# Design review: a minibinder against a Bacillota DUF2442 protein

The target is a DUF2442 domain-containing protein from Bacillota, and the sequence used here may be a single domain of it.

Target sequence: MRILKVTPNDDYSILIEFEGGDNILFNMQRLVNTIRYSSLKDIERFKNIRIEDKTIFWQEVDSSKENMMPIMLTLDNILFALRD

Starting binder, 64 residues: SIFPSREEILEMIRKLIEVYKDDPIIFKAAIETYNKVRDNPSLTDKERFIALNDLLFLISLREQ

A model of the two together, with the target as the first chain:
Amino acid sequence: MRILKVTPNDDYSILIEFEGGDNILFNMQRLVNTIRYSSLKDIERFKNIRIEDKTIFWQEVDSSKENMMPIMLTLDNILFALRD
Amino acid sequence: SIFPSREEILEMIRKLIEVYKDDPIIFKAAIETYNKVRDNPSLTDKERFIALNDLLFLISLREQ
Repeated sequence: MRILKVTPNDDYSILIEFEGGDNILFNMQRLVNTIRYSSLKDIERFKNIRIEDKTIFWQEVDSSKENMMPIMLTLDNILFALRD
Repeated sequence: SIFPSREEILEMIRKLIEVYKDDPIIFKAAIETYNKVRDNPSLTDKERFIALNDLLFLISLREQ
């Protein structure tokens, strides 16, 4: 299942569109309130999405300690979270 | 490379093992992740970072 496009929304959801026409709407509102993902509350960073294969990246804009590594979610992470 | 080195990944996981020693679910996952990275030298920098990310994601899910 290949990701074609990911569209970030102002409510901290992402729409993931796959080749073949399937879509997933993944709500990250609770996740951005956790320590690991809290920098994504910055809506400009939340909207700065890159896709590589089955992985979604949010690019760093600050070179501070946490921001030295990219923030990522894999398709497997998202599917696991949706089963909850 | 934008991904941490093998040694940096192992040190980060070791710290998570210590921090979460009283959470059996996270502790077990952190030990397994540490062993995977330690015992598989053919993993790429990206693959090791994905392993760490899976652990951090699990921690975040339990936090919310």

The site on the target joins a largely nonpolar stretch, M68 to L73, with helical N77 and the segment from R30 to Y37. The starting binder meets it mainly through helix 3. Binder F49 rests on target M69, P70 and M72, while binder F57 lies among target L31, Y37, L73, N77 and A81. The binder's tail continues toward target T34 and I35.

Nothing here comes from an assay: all structures and effects on binding are a model's predictions. Each candidate is built on the running best, initially the starting binder, and its changes are carried forward only if it comes out ahead.

## The middle of helix 3

The predicted effect of I2→L/N53→G/D54→E on binding is detrimental. Binder N53 lies against target M72 and hydrogen-bonds to N77, whereas glycine loses that bond and only grazes the surface. The longer E54 reaches target T74 but brings its negative charge close to target D76. The binder shifts, and its E63 leaves target T34 and I35. Lost packing and charge repulsion are both plausible causes, though neither is tested alone.

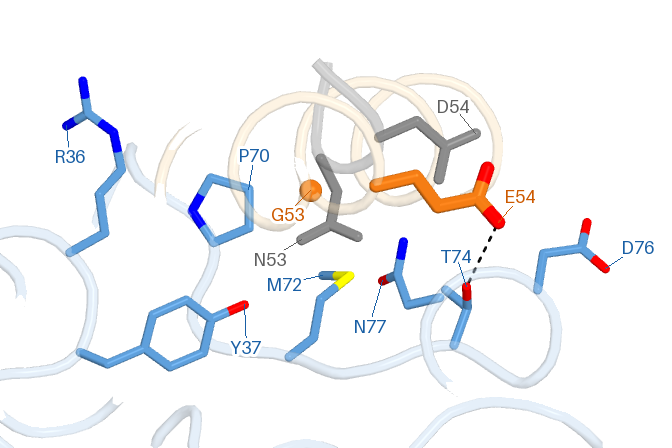
Binder changes D54→E/N53→G near target M72, T74, D76 and N77, with old side chains gray, new ones orange and target residues blue. In every panel, a dashed line is a polar contact in that particular model; some don't hold up in repeat predictions, and the text doesn't count them.

For the F49→Q/N53→E/F57→N candidate, the computed verdict is a severely impaired binder. Q49 keeps target M69 but loses P70 and M72. In a shifted pose, E53 forms a salt bridge with target R36, and N57 hydrogen-bonds to target R36, Y37 and N77 while giving up L31 and A81. The new polar bonds apparently cannot replace the burial of two aromatic rings, perhaps because polar groups must shed water to form them.

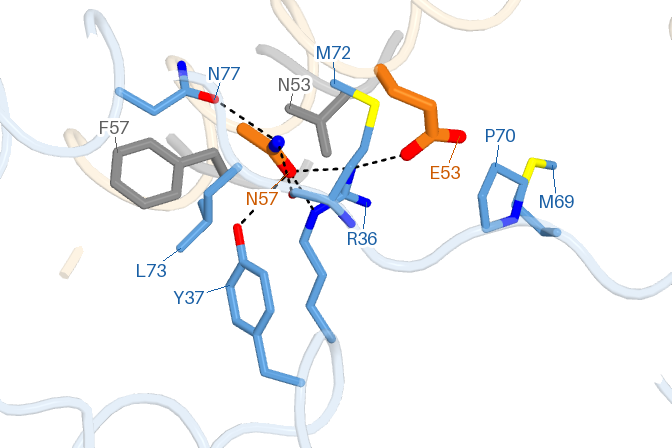
Binder changes F57→N/N53→E with target R36, Y37, M72 and N77.

## The N-terminal region and the start of helix 3

M12→E is predicted to make the binder tighter than the running best, and it is carried forward. The methionine on helix 1 packs against target M69, which glutamate hardly reaches. Binder L52 takes up contact with M69, while binder F57 loses target A81. Target M69 may settle better against helix 3 this way, but the contacts give no firm explanation.

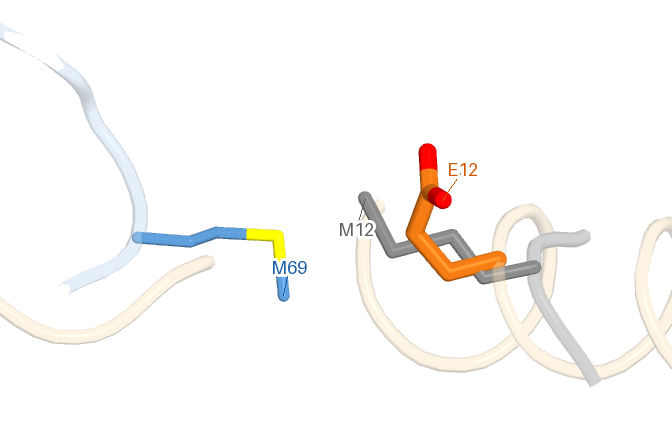
Binder change M12→E beside target M69.

Carrying E8→I/E12→Q/K46→N, the binder is expected to be weaker than the running best. Binder K46 forms a salt bridge with target E52, and the shorter, neutral asparagine finds no lasting partner. Position 8 stays off the target, and Q12 loses a faint contact with target M69. The missing salt bridge is the most visible explanation, although the helix 1 changes may contribute.

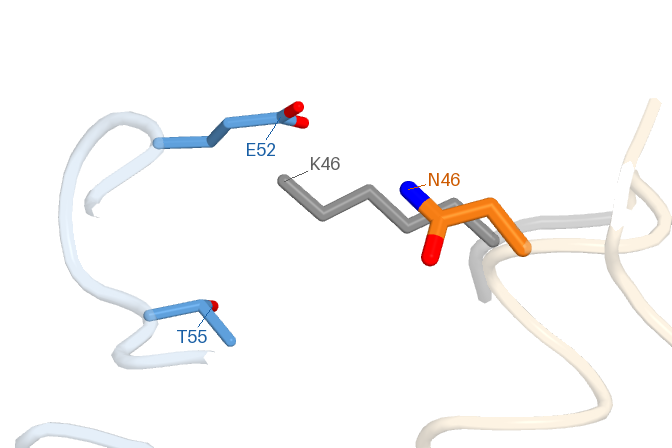
Binder change K46→N with target E52 and T55.

Adding I2→Q/F3→Y/A51→P should, by prediction, make binding tighter, and this candidate becomes the running best. The ring at binder position 3 moves from the target's F57 to its P70, a natural partner for an aromatic face. Q2 only brushes the target loop, and position 51 has no stable contact before or after. Proline usually strains a helix, so its presence in a successful group is no evidence that it helps by itself.

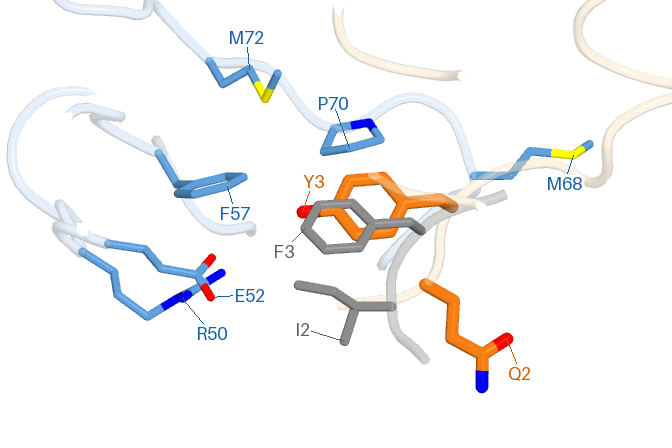
Binder changes F3→Y/I2→Q near target F57, M68 and P70.

The modelled effect of E12→M on binding is detrimental. Restoring methionine restores its packing on target M69, and binder L52 loses that same residue. This mirrors the earlier exchange and supports the inference that M69 is better served by L52. Glutamate stays, even though it has no persistent target contact of its own.

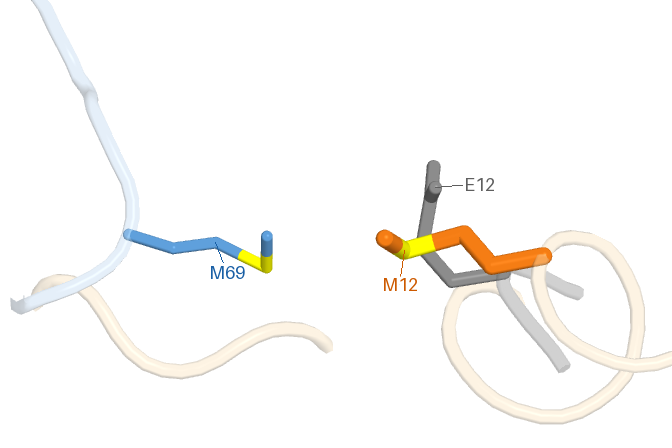
Binder change E12→M beside target M69.

For the P4→Y candidate, the predicted verdict is an impaired binder. Proline contacts target M68, while tyrosine covers both M68 and M69, and binder N53 gains a hydrogen bond to target R36. These added contacts do not explain the result. One possibility is that the rigid proline holds the binder's N-terminal loop in a useful shape.

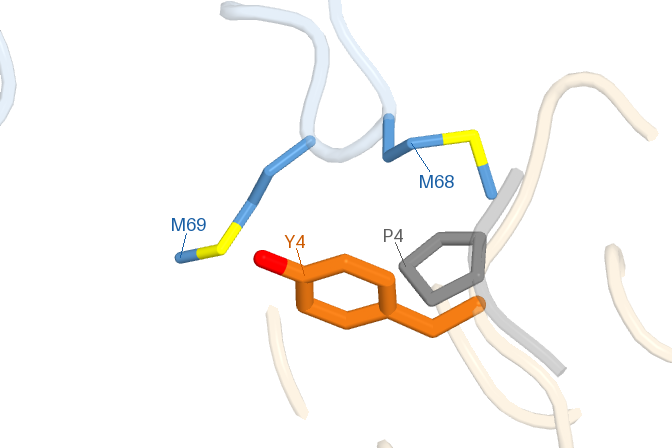
Binder change P4→Y with target M68 and M69.

F49→E is computed to make the binder much looser than the running best. Phenylalanine spans target M69, P70 and M72, but glutamate retains only M69. Binder Y3 also loses target P70, and binder L52 loses M69. As a lone change, this is direct evidence that position 49 matters. A carboxylate probably suits the nonpolar patch poorly, and the ring may also organize the packing around it.

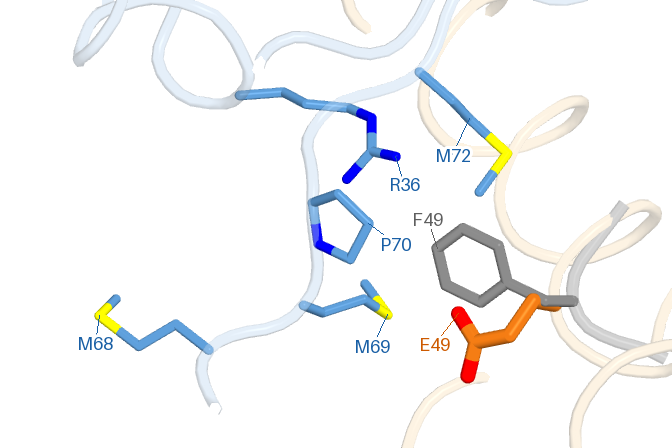
Binder change F49→E against target M69, P70 and M72.

## Helix 3 and the flanking loops

Carrying P4→T/E63→F/Q64→Y, the binder is predicted to be far weaker than the running best. Binder E63 rests on target T34 and hydrogen-bonds to the backbone of I35, and phenylalanine does neither. Y64 lies against target R30 and T34 but lacks the glutamine's hydrogen bonds to R30 and L31. T4 only skims target M68 and M69. A loss of polar anchoring in the tail is a reasonable reading, with the proline's removal a possible added cost.

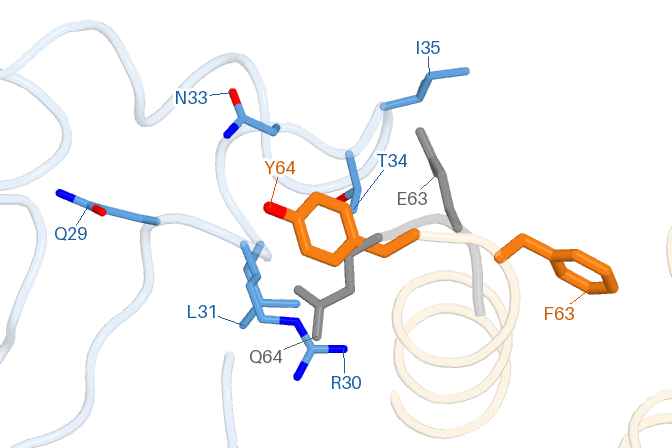
Binder changes Q64→Y/E63→F near target R30, L31, T34 and I35.

Adding D54→Q is expected to make binding weaker. Aspartate hydrogen-bonds to target N77, which the longer glutamine scarcely touches. Binder F57 gains contact with target L31, while binder Q64 loses a backbone hydrogen bond to target R30. Together with the earlier glutamate, this suggests that a short side chain fits position 54 better.

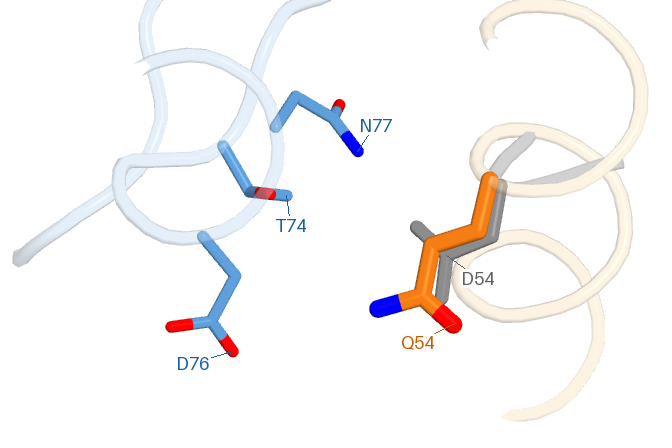
Binder change D54→Q with target T74, D76 and N77.

The predicted effect of I50→M/L52→M/S60→N on binding is strongly detrimental. Beforehand, binder I50 contacts target M72, L52 contacts target M69, and S60 sits against target T34 and Y37. The altered binder cannot be placed reliably on the target, so there are no new contacts to show which change is responsible.

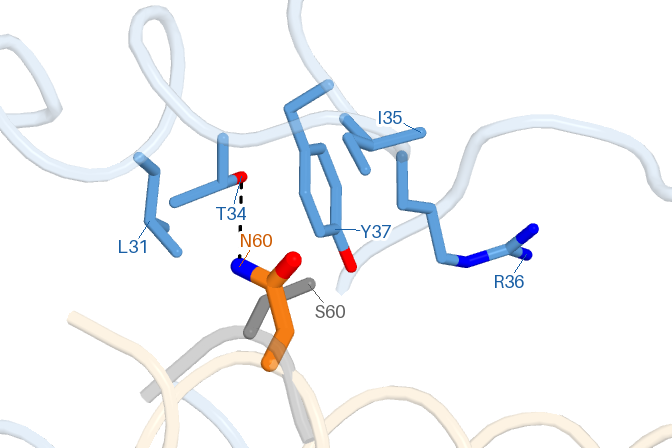
Binder change S60→N near target T34 and Y37.

For the S60→T candidate, the modelled verdict is a greatly impaired binder. Threonine still touches target T34 and Y37, and some contacts appear elsewhere. However, binder E63 loses target T34 and I35, and binder Q64 loses its backbone bond to target R30. The added methyl group probably crowds a close approach and displaces the tail. Limited room here would also fit the preceding asparagine result.

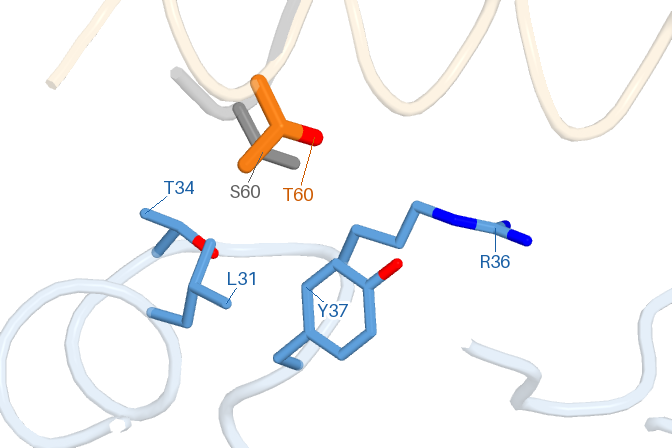
Binder change S60→T with target L31, T34 and Y37.

N53→M/E63→N/Q64→S is predicted to make the binder far looser than the running best. The replaced residues supply hydrogen bonds to target N77, I35, R30 and L31. Methionine cannot reproduce the bonding of an amide, and both tail side chains become shorter. No trustworthy bound arrangement emerges, so weakening at both the helix and the tail remains an inference.

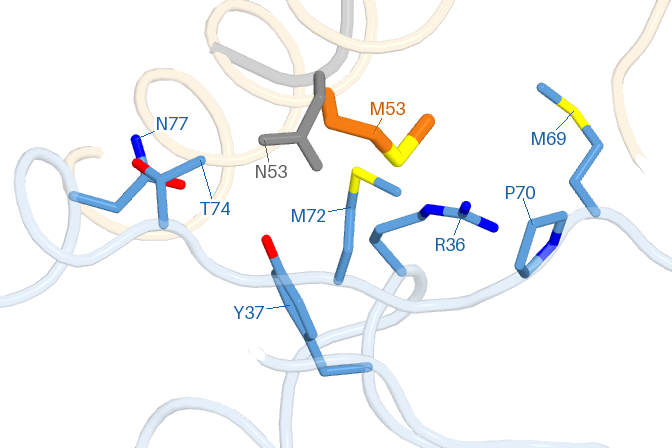
Binder change N53→M near target R36, M72 and N77.

Carrying P4→R/E8→L/F49→L, the binder is computed to be weaker than the running best. L49 holds target M69 and P70 but misses M72, and binder Y3 loses P70. R4 contacts target M69 in place of M68, while L8 stays clear of the target. Leucine may preserve part of the ring's nonpolar role, which would fit a smaller setback than with glutamate, but the accompanying changes blur that comparison.

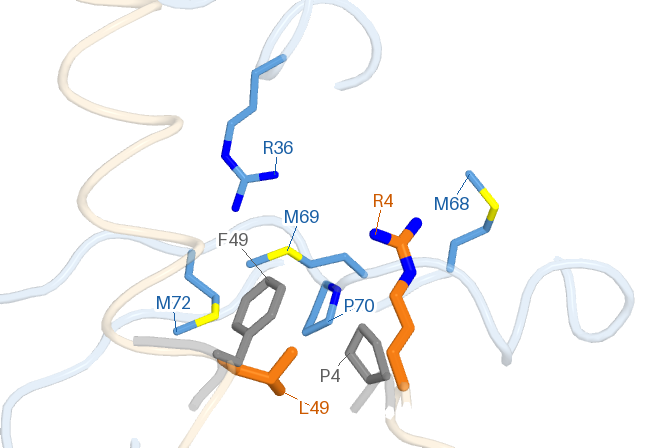
Binder changes F49→L/P4→R with target M68, M69, P70 and M72.

## The surface around target L31, Y37 and N77

Adding E8→Q/D54→S/F57→Y is expected to make binding tighter, and all three changes are kept. Serine preserves the hydrogen bond to target N77 and removes a negative charge from the neighborhood of target D76. Y57 keeps the ring's packing on target Y37, L73 and N77, adds L31, and hydrogen-bonds to the N77 backbone. Q8 remains peripheral.

The tail also rearranges: binder L61 and E63 make backbone hydrogen bonds with target R30 as binder Q64 lets go. Tyrosine's combination of packing and hydrogen bonding is an attractive explanation, but no candidate separates it from the other two changes.

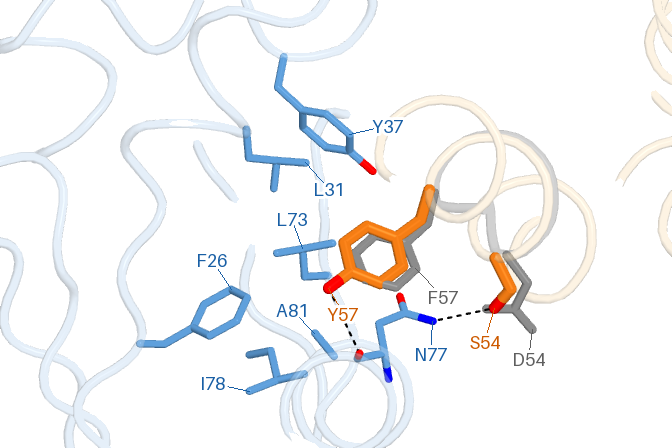
Binder changes F57→Y/D54→S among target L31, Y37, L73 and N77.

The computed effect of S5→N/S60→N/L61→M on binding is severely detrimental. In the running best, S5 has no regular target partner, S60 fits against target T34 and Y37, and L61 makes a backbone bond with target R30. The new complex is too uncertain to read. Suspicion falls on position 60, since every candidate that enlarges it fares much worse, although asparagine is never tried alone.

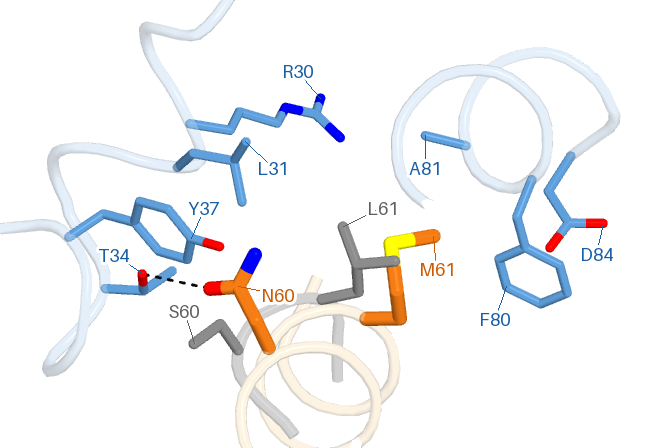
Binder changes S60→N/L61→M near target R30, T34, Y37 and F80.

For the Y57→N/E63→D/Q64→L candidate, the predicted verdict is a heavily impaired binder. N57 again hydrogen-bonds to target R36, Y37 and N77, and again the binder shifts. The shorter D63 loses target R30, T34 and I35, while L64 picks up target L31. Binder N53 also loses its bond to N77. Removing the ring and releasing the tail may both contribute.

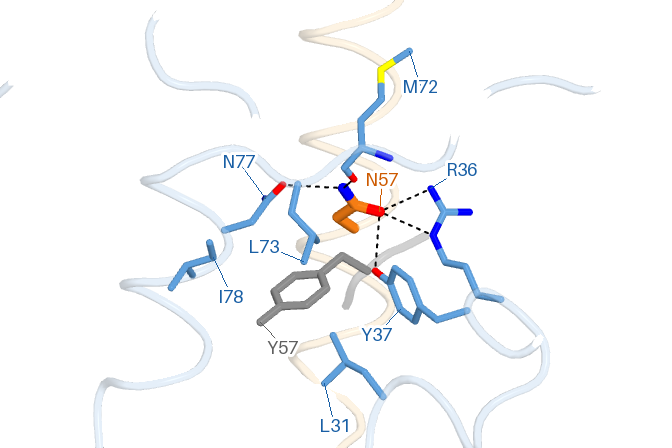
Binder change Y57→N with target R36, Y37, L73 and N77.

Y57→I is modelled to make the binder looser than the running best. Isoleucine touches target N77 but gives up L31, Y37, L73 and the backbone hydrogen bond. Farther along the helix, binder K46 trades its salt bridge with target E52 for a hydrogen bond to T55. Nonpolar character alone appears insufficient at position 57, where the reach and flat face of a ring seem to matter.

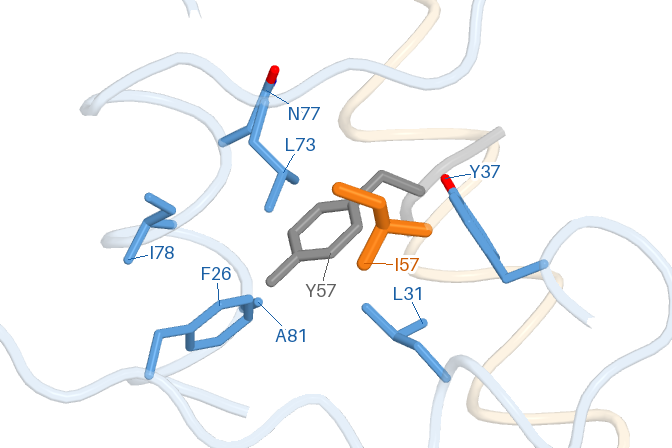
Binder change Y57→I among target L31, Y37, L73 and N77.

## The whole interface

The best design overall is the candidate that adds E8→Q/D54→S/F57→Y to the earlier M12→E and I2→Q/F3→Y/A51→P. It is predicted to bind far better than the starting binder, and its interface is modelled with confidence.

Final sequence: SQYPSREQILEEIRKLIEVYKDDPIIFKAAIETYNKVRDNPSLTDKERFIPLNSLLYLISLREQ

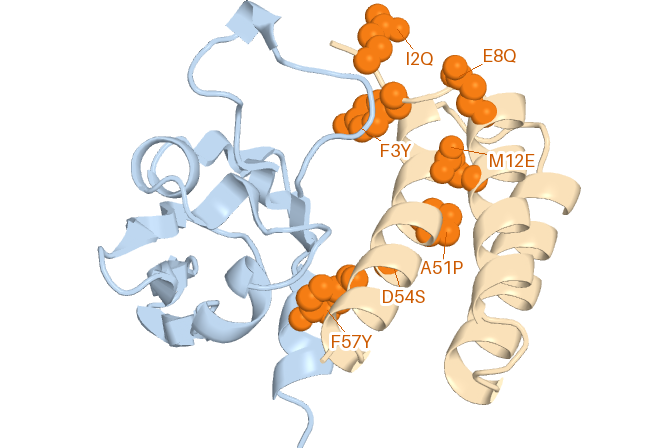
The whole final complex, with the target pale blue, the binder pale orange and side chains that differ from the start shown as orange spheres.

The predictions favor two aromatic anchors on binder helix 3: F49 over target M69, P70 and M72, and Y57 among target L31, Y37, L73 and N77. Between them, they favor compact polar residues, N53 and S54, that hydrogen-bond to target N77. Binder position 60 does best as serine, with even threonine predicted to be very costly.

At the edges, the favored binder keeps P4 on target M68 and has glutamate at position 12, leaving target M69 to binder L52. It also pairs K46 with target E52 and uses E63 to hold target T34 and I35, though these two residues are only ever changed in groups.

The predictions argue against replacing either ring with a polar or smaller aliphatic side chain, lengthening position 54, enlarging position 60, or stripping the tail of its hydrogen bonds. Extra contacts alone are a poor guide: new bonds to target R36 appear repeatedly in candidates predicted to bind more weakly.